# Shaping a nanobody interface against CheX

The target is the chemotaxis phosphatase CheX from Anaerosporobacter.

Target sequence: MNQLTLDVGELFINIYKEVTAYLSCVELKDVLPFEVEGDCISGRIETKPDAPYDLVLFCCMSQELAKQIVNDMSNGNVSSQEDIIIYIKEYINIASGRAVSTINNHIGKSARFCIPEVQNGKLDIGATDRYESYASVFFRSEYGEMILKVAYTINCCLKLTDRV

Starting nanobody, numbered sequentially along its chain: EVQLVESGGGLVQPGGSLTLSCAASGSTFSVDTMAWYRQAPGKKRELVAGISTGGRTEYMDSVKGRFTISRDNAKNSVYLQMNSLRAEDTAVYYCAAYPSGSPFRWYWGQGTLVTVSS

The two are predicted to dock like this:
Amino acid sequence: MNQLTLDVGELFINIYKEVTAYLSCVELKDVLPFEVEGDCISGRIETKPDAPYDLVLFCCMSQELAKQIVNDMSNGNVSSQEDIIIYIKEYINIASGRAVSTINNHIGKSARFCIPEVQNGKLDIGATDRYESYASVFFRSEYGEMILKVAYTINCCLKLTDRV
Amino acid sequence: EVQLVESGGGLVQPGGSLTLSCAASGSTFSVDTMAWYRQAPGKKRELVAGISTGGRTEYMDSVKGRFTISRDNAKNSVYLQMNSLRAEDTAVYYCAAYPSGSPFRWYWGQGTLVTVSS
Repeated sequence: MNQLTLDVGELFINIYKEVTAYLSCVELKDVLPFEVEGDCISGRIETKPDAPYDLVLFCCMSQELAKQIVNDMSNGNVSSQEDIIIYIKEYINIASGRAVSTINNHIGKSARFCIPEVQNGKLDIGATDRYESYASVFFRSEYGEMILKVAYTINCCLKLTDRV
Repeated sequence: EVQLVESGGGLVQPGGSLTLSCAASGSTFSVDTMAWYRQAPGKKRELVAGISTGGRTEYMDSVKGRFTISRDNAKNSVYLQMNSLRAEDTAVYYCAAYPSGSPFRWYWGQGTLVTVSS
């Protein structure tokens, strides 16, 4: 009998690869940890305050990678940095929303996200020590790099009987 | 707080070998990845090699086949075997550790100098 185990890091790896390939022509490859150097764009998305569990995701990506994803999403119709920020909000919302839907189905709870915050440059992550669990995901692509940092508290109930 | 202590640097002739060692101490959290970075004068710090707790490795292209990274998880230690050294490998080598939990950042050693010269 196989046990289904939810690995949050692996979940976000697979979801972001799939969504990025769906929304763009960019192929993300998961790699060992690194630091993003140079110009970047950062996002934060967090479960609503009344959600049955807590999860926050921080995304940091190189500007070149962000521009390529947005160019593909818009069919070349975006030219301002302000529009790039709007599209990156939608990208993060689609990918992270799909990840939370998968978590919800696995644990029988129904969390939703607040609207993402996105800005040029690095986002101050702040203190995350109040969360019980963490996952970090590092991607490279032909256009640049992306880091996901996920902090969460999903209070127990992850006893699944199927293999993942 | 995590402290990383490097050792094994020094002066070596071209074609020679060195082994760098690094031990993490004072840590109360899990270390997901340990790595070696290097920085030559006037250049940016660059990843040389990394290794996960499960043994997955990555190398920069210029050192593949010459350098081997390994780790001892029980000792929280990482090693870099550097063979066939060249002048371009001259740099300060930094040990780095990335925890699997908070706070989402690299911890760095103070560095050990490797000089490859006749």

All structures and outcomes here come from computational prediction, and none has been confirmed by experiment.

## The middle of CDR3

What does Ser100Arg do in the nanobody's CDR3 loop? The modelled interface improves, and this candidate becomes the best design so far. Serine and arginine both only graze the target's Tyr134, so the contacts do not explain why the longer, positively charged side chain is preferred.

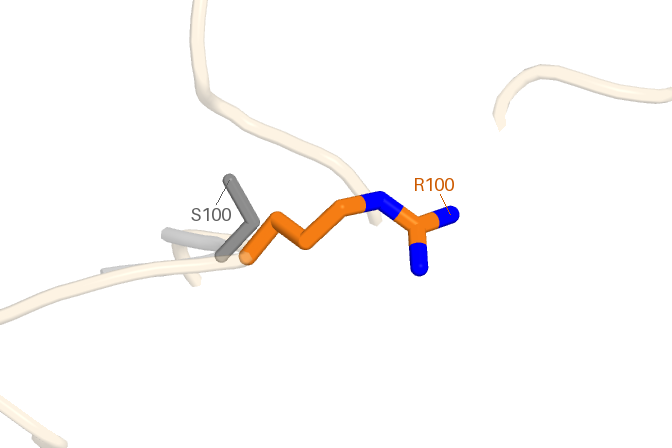
Ser100Arg, with the old side chain in gray and the new one in orange; target residues, blue in close-ups, are too distant to be drawn here. Here and below, any dashes link polar atoms that lie close in one sampled model; the text goes by what most predictions agree on, which may be fewer bonds.

With Arg100 in place, how does Gly101Tyr + Ser102Ala fare? Computed binding goes down sharply, and the pair is dropped. Beforehand, Gly101 brushes the target's Tyr134 and Ser102 rests against it. Afterwards, the nanobody cannot be placed on CheX with confidence, leaving no new contacts to interpret. The pair replaces a flexible glycine with a bulky ring and removes a hydroxyl, and either change, or their combination, could be responsible.

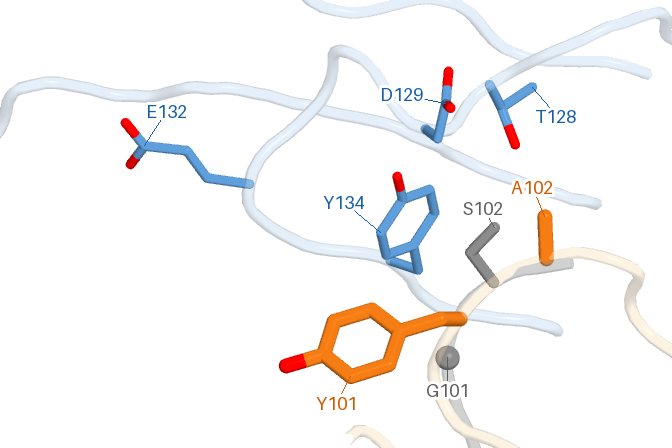
Gly101Tyr + Ser102Ala beside target residues Thr128, Asp129, Glu132 and Tyr134.

What about Ser102Ala alone? This candidate is predicted to bind more weakly, so serine stays. Alanine still lies against the target's Tyr134. Elsewhere, the nanobody's Tyr98 loses its packing against target Ser136, while framework residue Lys44 gains a salt bridge to target Glu37. These shifts suggest that the serine hydroxyl influences how the nanobody is seated.

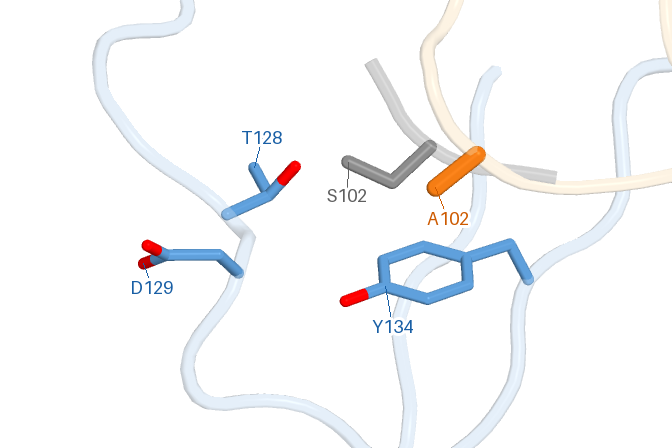
Ser102Ala with Thr128, Asp129 and Tyr134 of the target.

How does Pro99Asn + Gly101Tyr compare with the best design so far? It is predicted to bind much more tightly, and both substitutions are carried forward. Position 99 has no lasting contact with CheX before or after, and Tyr101 only skims target Asp7 and Tyr134.

The larger changes are in their neighbours. Arg100 now lies against target Pro33 and forms a hydrogen bond from its backbone to that of target Ser136, a strand residue. Pro103 takes over from Ser102 against target Tyr134, while Arg56 in CDR2 loses its packing with target Leu32. Proline and glycine strongly affect backbone shape, so replacing them may let CDR3 settle differently along the strand. Neither substitution can be credited alone.

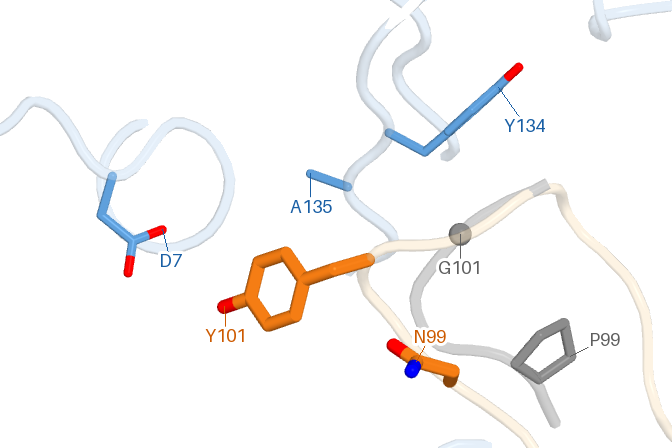
Pro99Asn + Gly101Tyr near target residues Asp7, Tyr134 and Ala135.

## The flanks of CDR3 and the neighbouring loops

What follows from Arg100Gln + Phe104Tyr, both in CDR3? The modelled interface deteriorates greatly, and neither is kept. Phe104 nestles among the target's Ile125, Thr128, Tyr134, Lys149, Val150 and Ala151. Tyrosine adds a hydrogen bond to the Val150 backbone but retains packing only with Tyr134 and Lys149, which suggests that its hydroxyl keeps the ring from settling into this largely nonpolar patch.

Gln100 may share the blame. Its backbone still bonds to target Ser136, but it lacks arginine's packing against that residue and Pro33. The nanobody's Pro103 also loses its contact with target Tyr134.

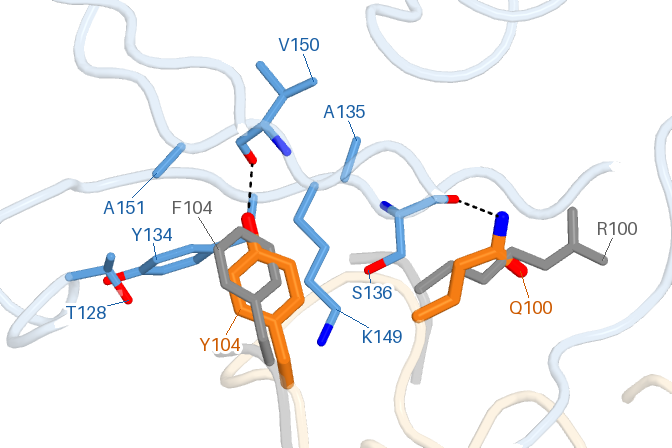
Arg100Gln + Phe104Tyr with target residues including Tyr134, Ser136, Lys149 and Val150.

What happens with Thr33Tyr + Phe104Leu, which changes CDR1 and CDR3 together? The candidate is expected to be a much weaker binder and is set aside. Leucine is hydrophobic but lacks phenylalanine's broad, flat face, and it reaches only Tyr134 and Lys149 of the target.

Tyr33 keeps threonine's contact with target Pro33 and extends to Leu32. Meanwhile, the nanobody's Arg56 and Glu58 lose their hydrogen bonds to the target backbone at Asp30 and Leu32, respectively. Glu58 also leaves target Val31, although Arg56 regains Leu32. Both a poorer fit at 104 and crowding near CDR2 are plausible causes.

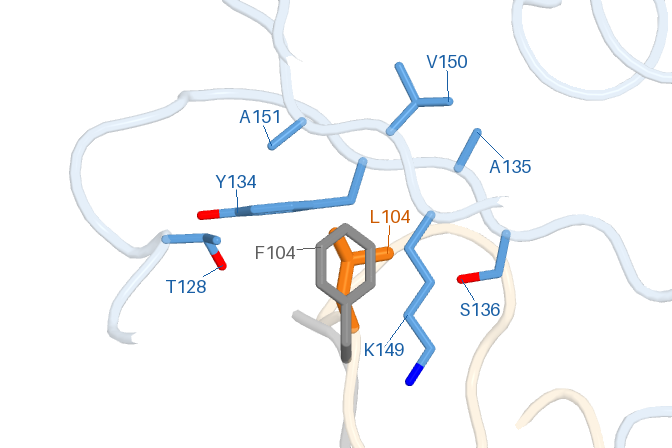
Phe104Leu with target residues including Thr128, Tyr134, Lys149 and Ala151.

Where does Gly50Leu + Tyr98Glu, in CDR2 and CDR3, lead? The pair is predicted to be severely damaging and is not retained. Gly50 makes only glancing contact with target Leu32, whereas Tyr98 lies across target Pro33, Ser136 and Phe138 and hydrogen-bonds to Ser136. No reliable arrangement of the new complex emerges. A charged glutamate is probably a poor replacement for a ring beside proline and phenylalanine, and leucine may be too large for position 50.

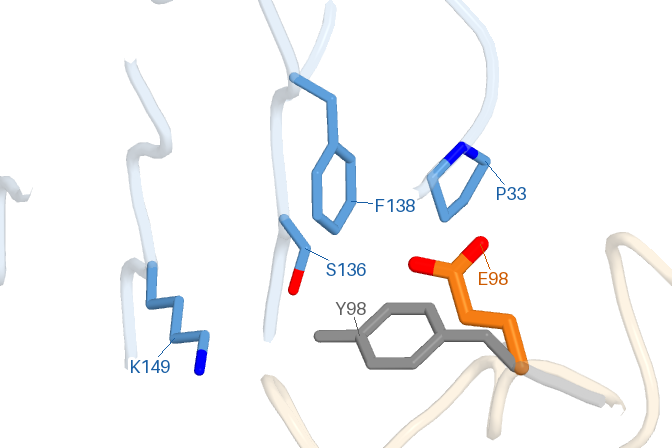
Tyr98Glu, laid onto the earlier design's pose, with target Pro33, Ser136, Phe138 and Lys149.

What is the effect of Asp32Tyr + Pro103Gln? Computed binding goes up, making this the best design so far. Position 32, in CDR1, has no persistent target contact with either side chain. In CDR3, Gln103 preserves proline's contact with target Tyr134 and also reaches Asp129, a loop residue that should suit a polar neighbour. The nanobody's Arg56 gives up its hydrogen bond to the backbone of target Asp30. Glutamine's added reach is a possible explanation, but an indirect contribution from Tyr32 cannot be excluded.

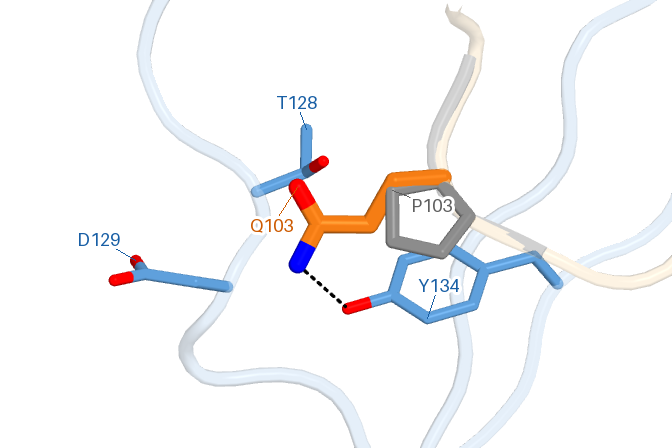
Pro103Gln alongside target residues Thr128, Asp129 and Tyr134.

## Along the target's Val31 to Glu35 loop and nearby strands

How does CDR2 respond to Glu58Met? The nanobody is predicted to bind far more weakly, so glutamate remains. Glu58 sits against target Val31 and Leu32 and hydrogen-bonds to the Leu32 backbone. Methionine keeps only the packing with Leu32. Although these target side chains are hydrophobic, their backbone offers a polar partner, and a carboxylate appears much better suited to it than a thioether.

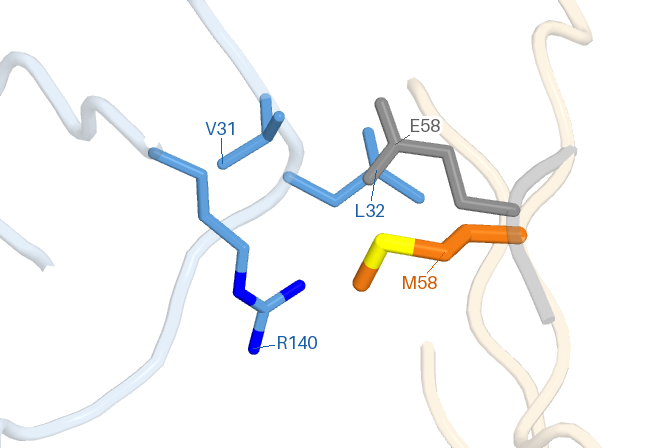
Glu58Met with the target's Val31, Leu32 and Arg140.

Back in CDR3, what comes of Arg100Ser + Tyr101Phe? The modelled interface deteriorates, and the pair is discarded. In the best design so far, Arg100 hydrogen-bonds to the backbone of target Val31 and retains its main-chain bond with Ser136. Serine makes neither bond and only brushes the surface. Phe101 trades tyrosine's light contacts with target Asp7 and Tyr134 for packing against Asp162, near the CheX C-terminus. The result agrees with the earlier preference for arginine over serine, though losing the hydroxyl at 101 may also matter.

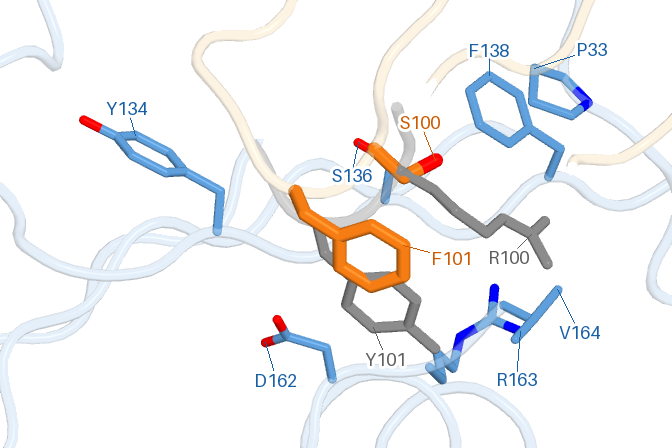
Arg100Ser + Tyr101Phe with target residues including Pro33, Tyr134, Ser136 and Asp162.

What if CDR3 instead carries Phe104Gln + Trp106His? Computed binding falls steeply, and both original residues stay. Phe104 covers the target patch around Tyr134 and Val150, while Trp106 lies along target Pro33, Phe34 and Glu35. The candidate's position on CheX is too uncertain for its contacts to be read. Smaller, more polar side chains probably bury less nonpolar surface, but their separate effects are unknown.

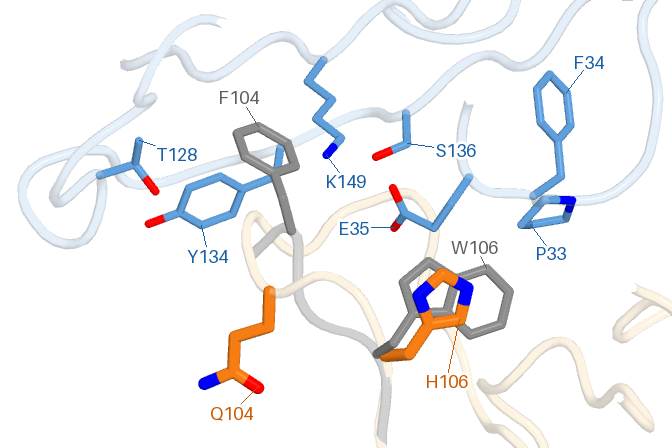
Phe104Gln + Trp106His, laid onto the earlier design's pose, with target residues including Pro33, Phe34, Glu35, Tyr134 and Lys149.

How does CDR3 take to Tyr98Leu + Arg100Leu? A much weaker binder is expected, and the best design so far is unchanged. No dependable bound structure is obtained. Leucine side chains cannot reproduce the hydrogen bonds from Tyr98 to target Ser136 or from Arg100 to target Val31, nor offer a ring to target Phe138. Losing Tyr98 is a plausible cause, though this pair does not isolate it.

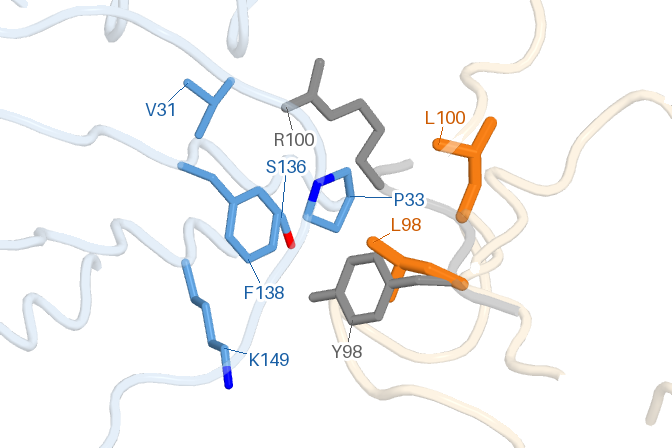
Tyr98Leu + Arg100Leu, laid onto the earlier design's pose, with target residues including Val31, Pro33, Ser136 and Phe138.

What does Arg100Pro do by itself? It is predicted to be tolerated, with computed binding about the same, and arginine is retained. Proline loses the hydrogen bond to target Val31 but keeps the main-chain bond with target Ser136, presumably through its carbonyl, since it has no backbone NH. Serine lacked that bond in the Arg100Ser + Tyr101Phe candidate, so backbone placement may matter more here than positive charge.

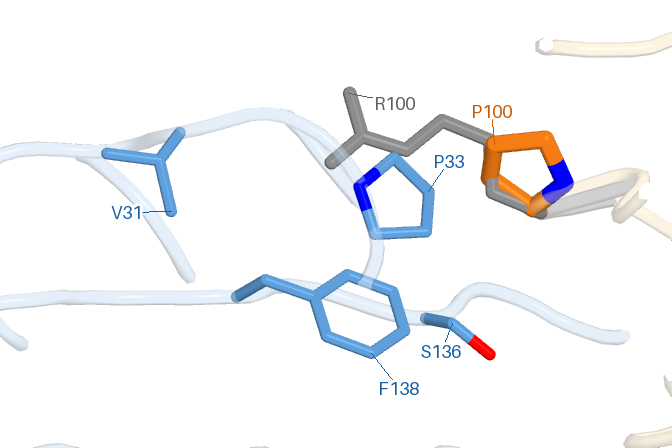
Arg100Pro beside target Val31, Pro33, Ser136 and Phe138.

## CDR3 near the target's Tyr134, and CDR2 near its Leu32

How does Ser102Asp + Phe104Tyr turn out? It is predicted to be highly damaging and is not adopted. Position 102 only grazes target Tyr134, whether as serine or aspartate. Tyr104 hydrogen-bonds to the target backbone at Val150 and Ala151 but loses phenylalanine's packing with both, and with Ile125. The backbone of the nanobody's Arg100 also gains a hydrogen bond to target Ser136. As with the earlier Tyr104 candidate, new polar bonds seem not to repay lost nonpolar contact, although the charge at 102 could contribute.

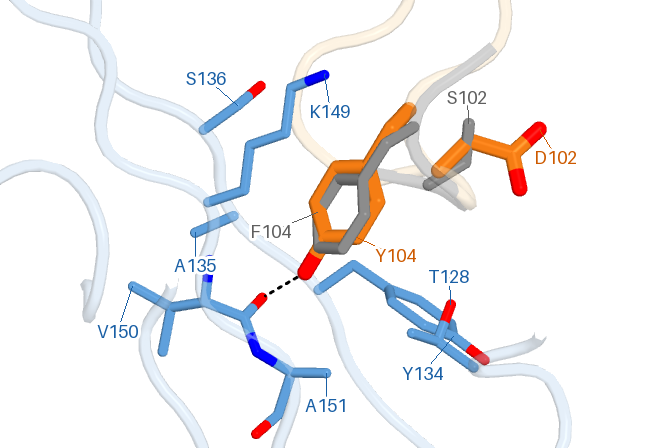
Ser102Asp + Phe104Tyr with target residues including Thr128, Tyr134, Val150 and Ala151.

What does Gly50Ile + Glu58Met do in CDR2? The modelled interface deteriorates severely, and neither substitution is carried forward. Isoleucine presses against target Leu32 and Pro33, where glycine hardly reached Leu32. Met58 maintains glutamate's packing with target Val31 and Leu32, but the hydrogen bond to the Leu32 backbone is again missing. Since Glu58Met is very costly alone, the extra hydrophobic contact apparently fails to make up for it.

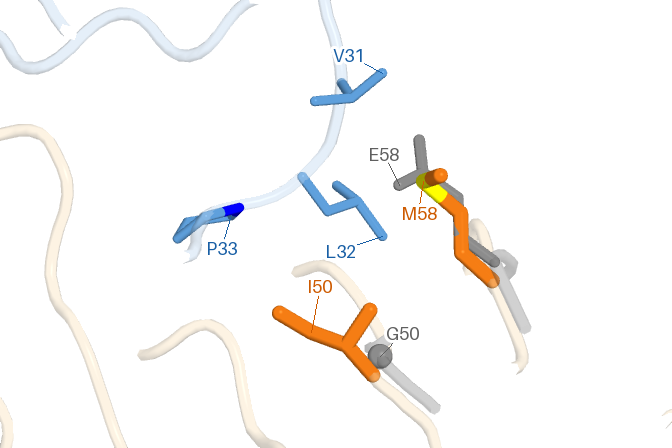
Gly50Ile + Glu58Met with Val31, Leu32 and Pro33 of the target.

## What CheX wants from a binder

The best design overall carries Asp32Tyr + Pro99Asn + Ser100Arg + Gly101Tyr + Pro103Gln. It is predicted to bind much more tightly than the starting nanobody, and its interface is modelled with confidence.

Final sequence: EVQLVESGGGLVQPGGSLTLSCAASGSTFSVYTMAWYRQAPGKKRELVAGISTGGRTEYMDSVKGRFTISRDNAKNSVYLQMNSLRAEDTAVYYCAAYNRYSQFRWYWGQGTLVTVSS

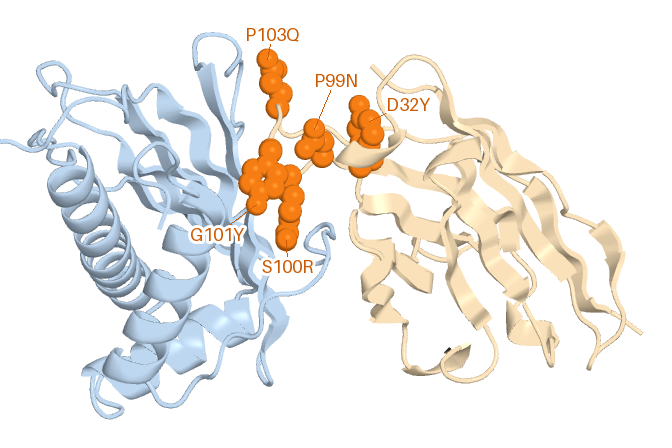
The whole final complex, with CheX in pale blue, the nanobody in pale orange and the side chains that differ from the start as orange spheres.

The predictions favor an aromatic CDR3, with Phe104 in the largely nonpolar target patch that includes Ile125, Tyr134, Val150 and Ala151, Tyr98 offering a ring to target Pro33 and Phe138 and a hydrogen bond to Ser136, and Trp106 along target Pro33 to Glu35. These residues are only ever replaced alongside another substitution, so their individual importance is inferred. The case is more direct for Glu58, where a hydrogen-bond acceptor for the target's Leu32 backbone appears to be preferred. The nanobody's Thr33 and Arg56 complete the contact with that loop.

In the middle of CDR3, the predictions favor Asn99 together with Tyr101, serine over alanine at 102, and a residue at 100 whose backbone meets target Ser136, as arginine and proline both do. Gln103, which reaches target Asp129, is favored in combination with the nanobody's Tyr32. The predictions argue against shrinking the aromatic side chains, adding a hydroxyl to Phe104, or exchanging the hydrogen bond of Glu58 for hydrophobic contact alone.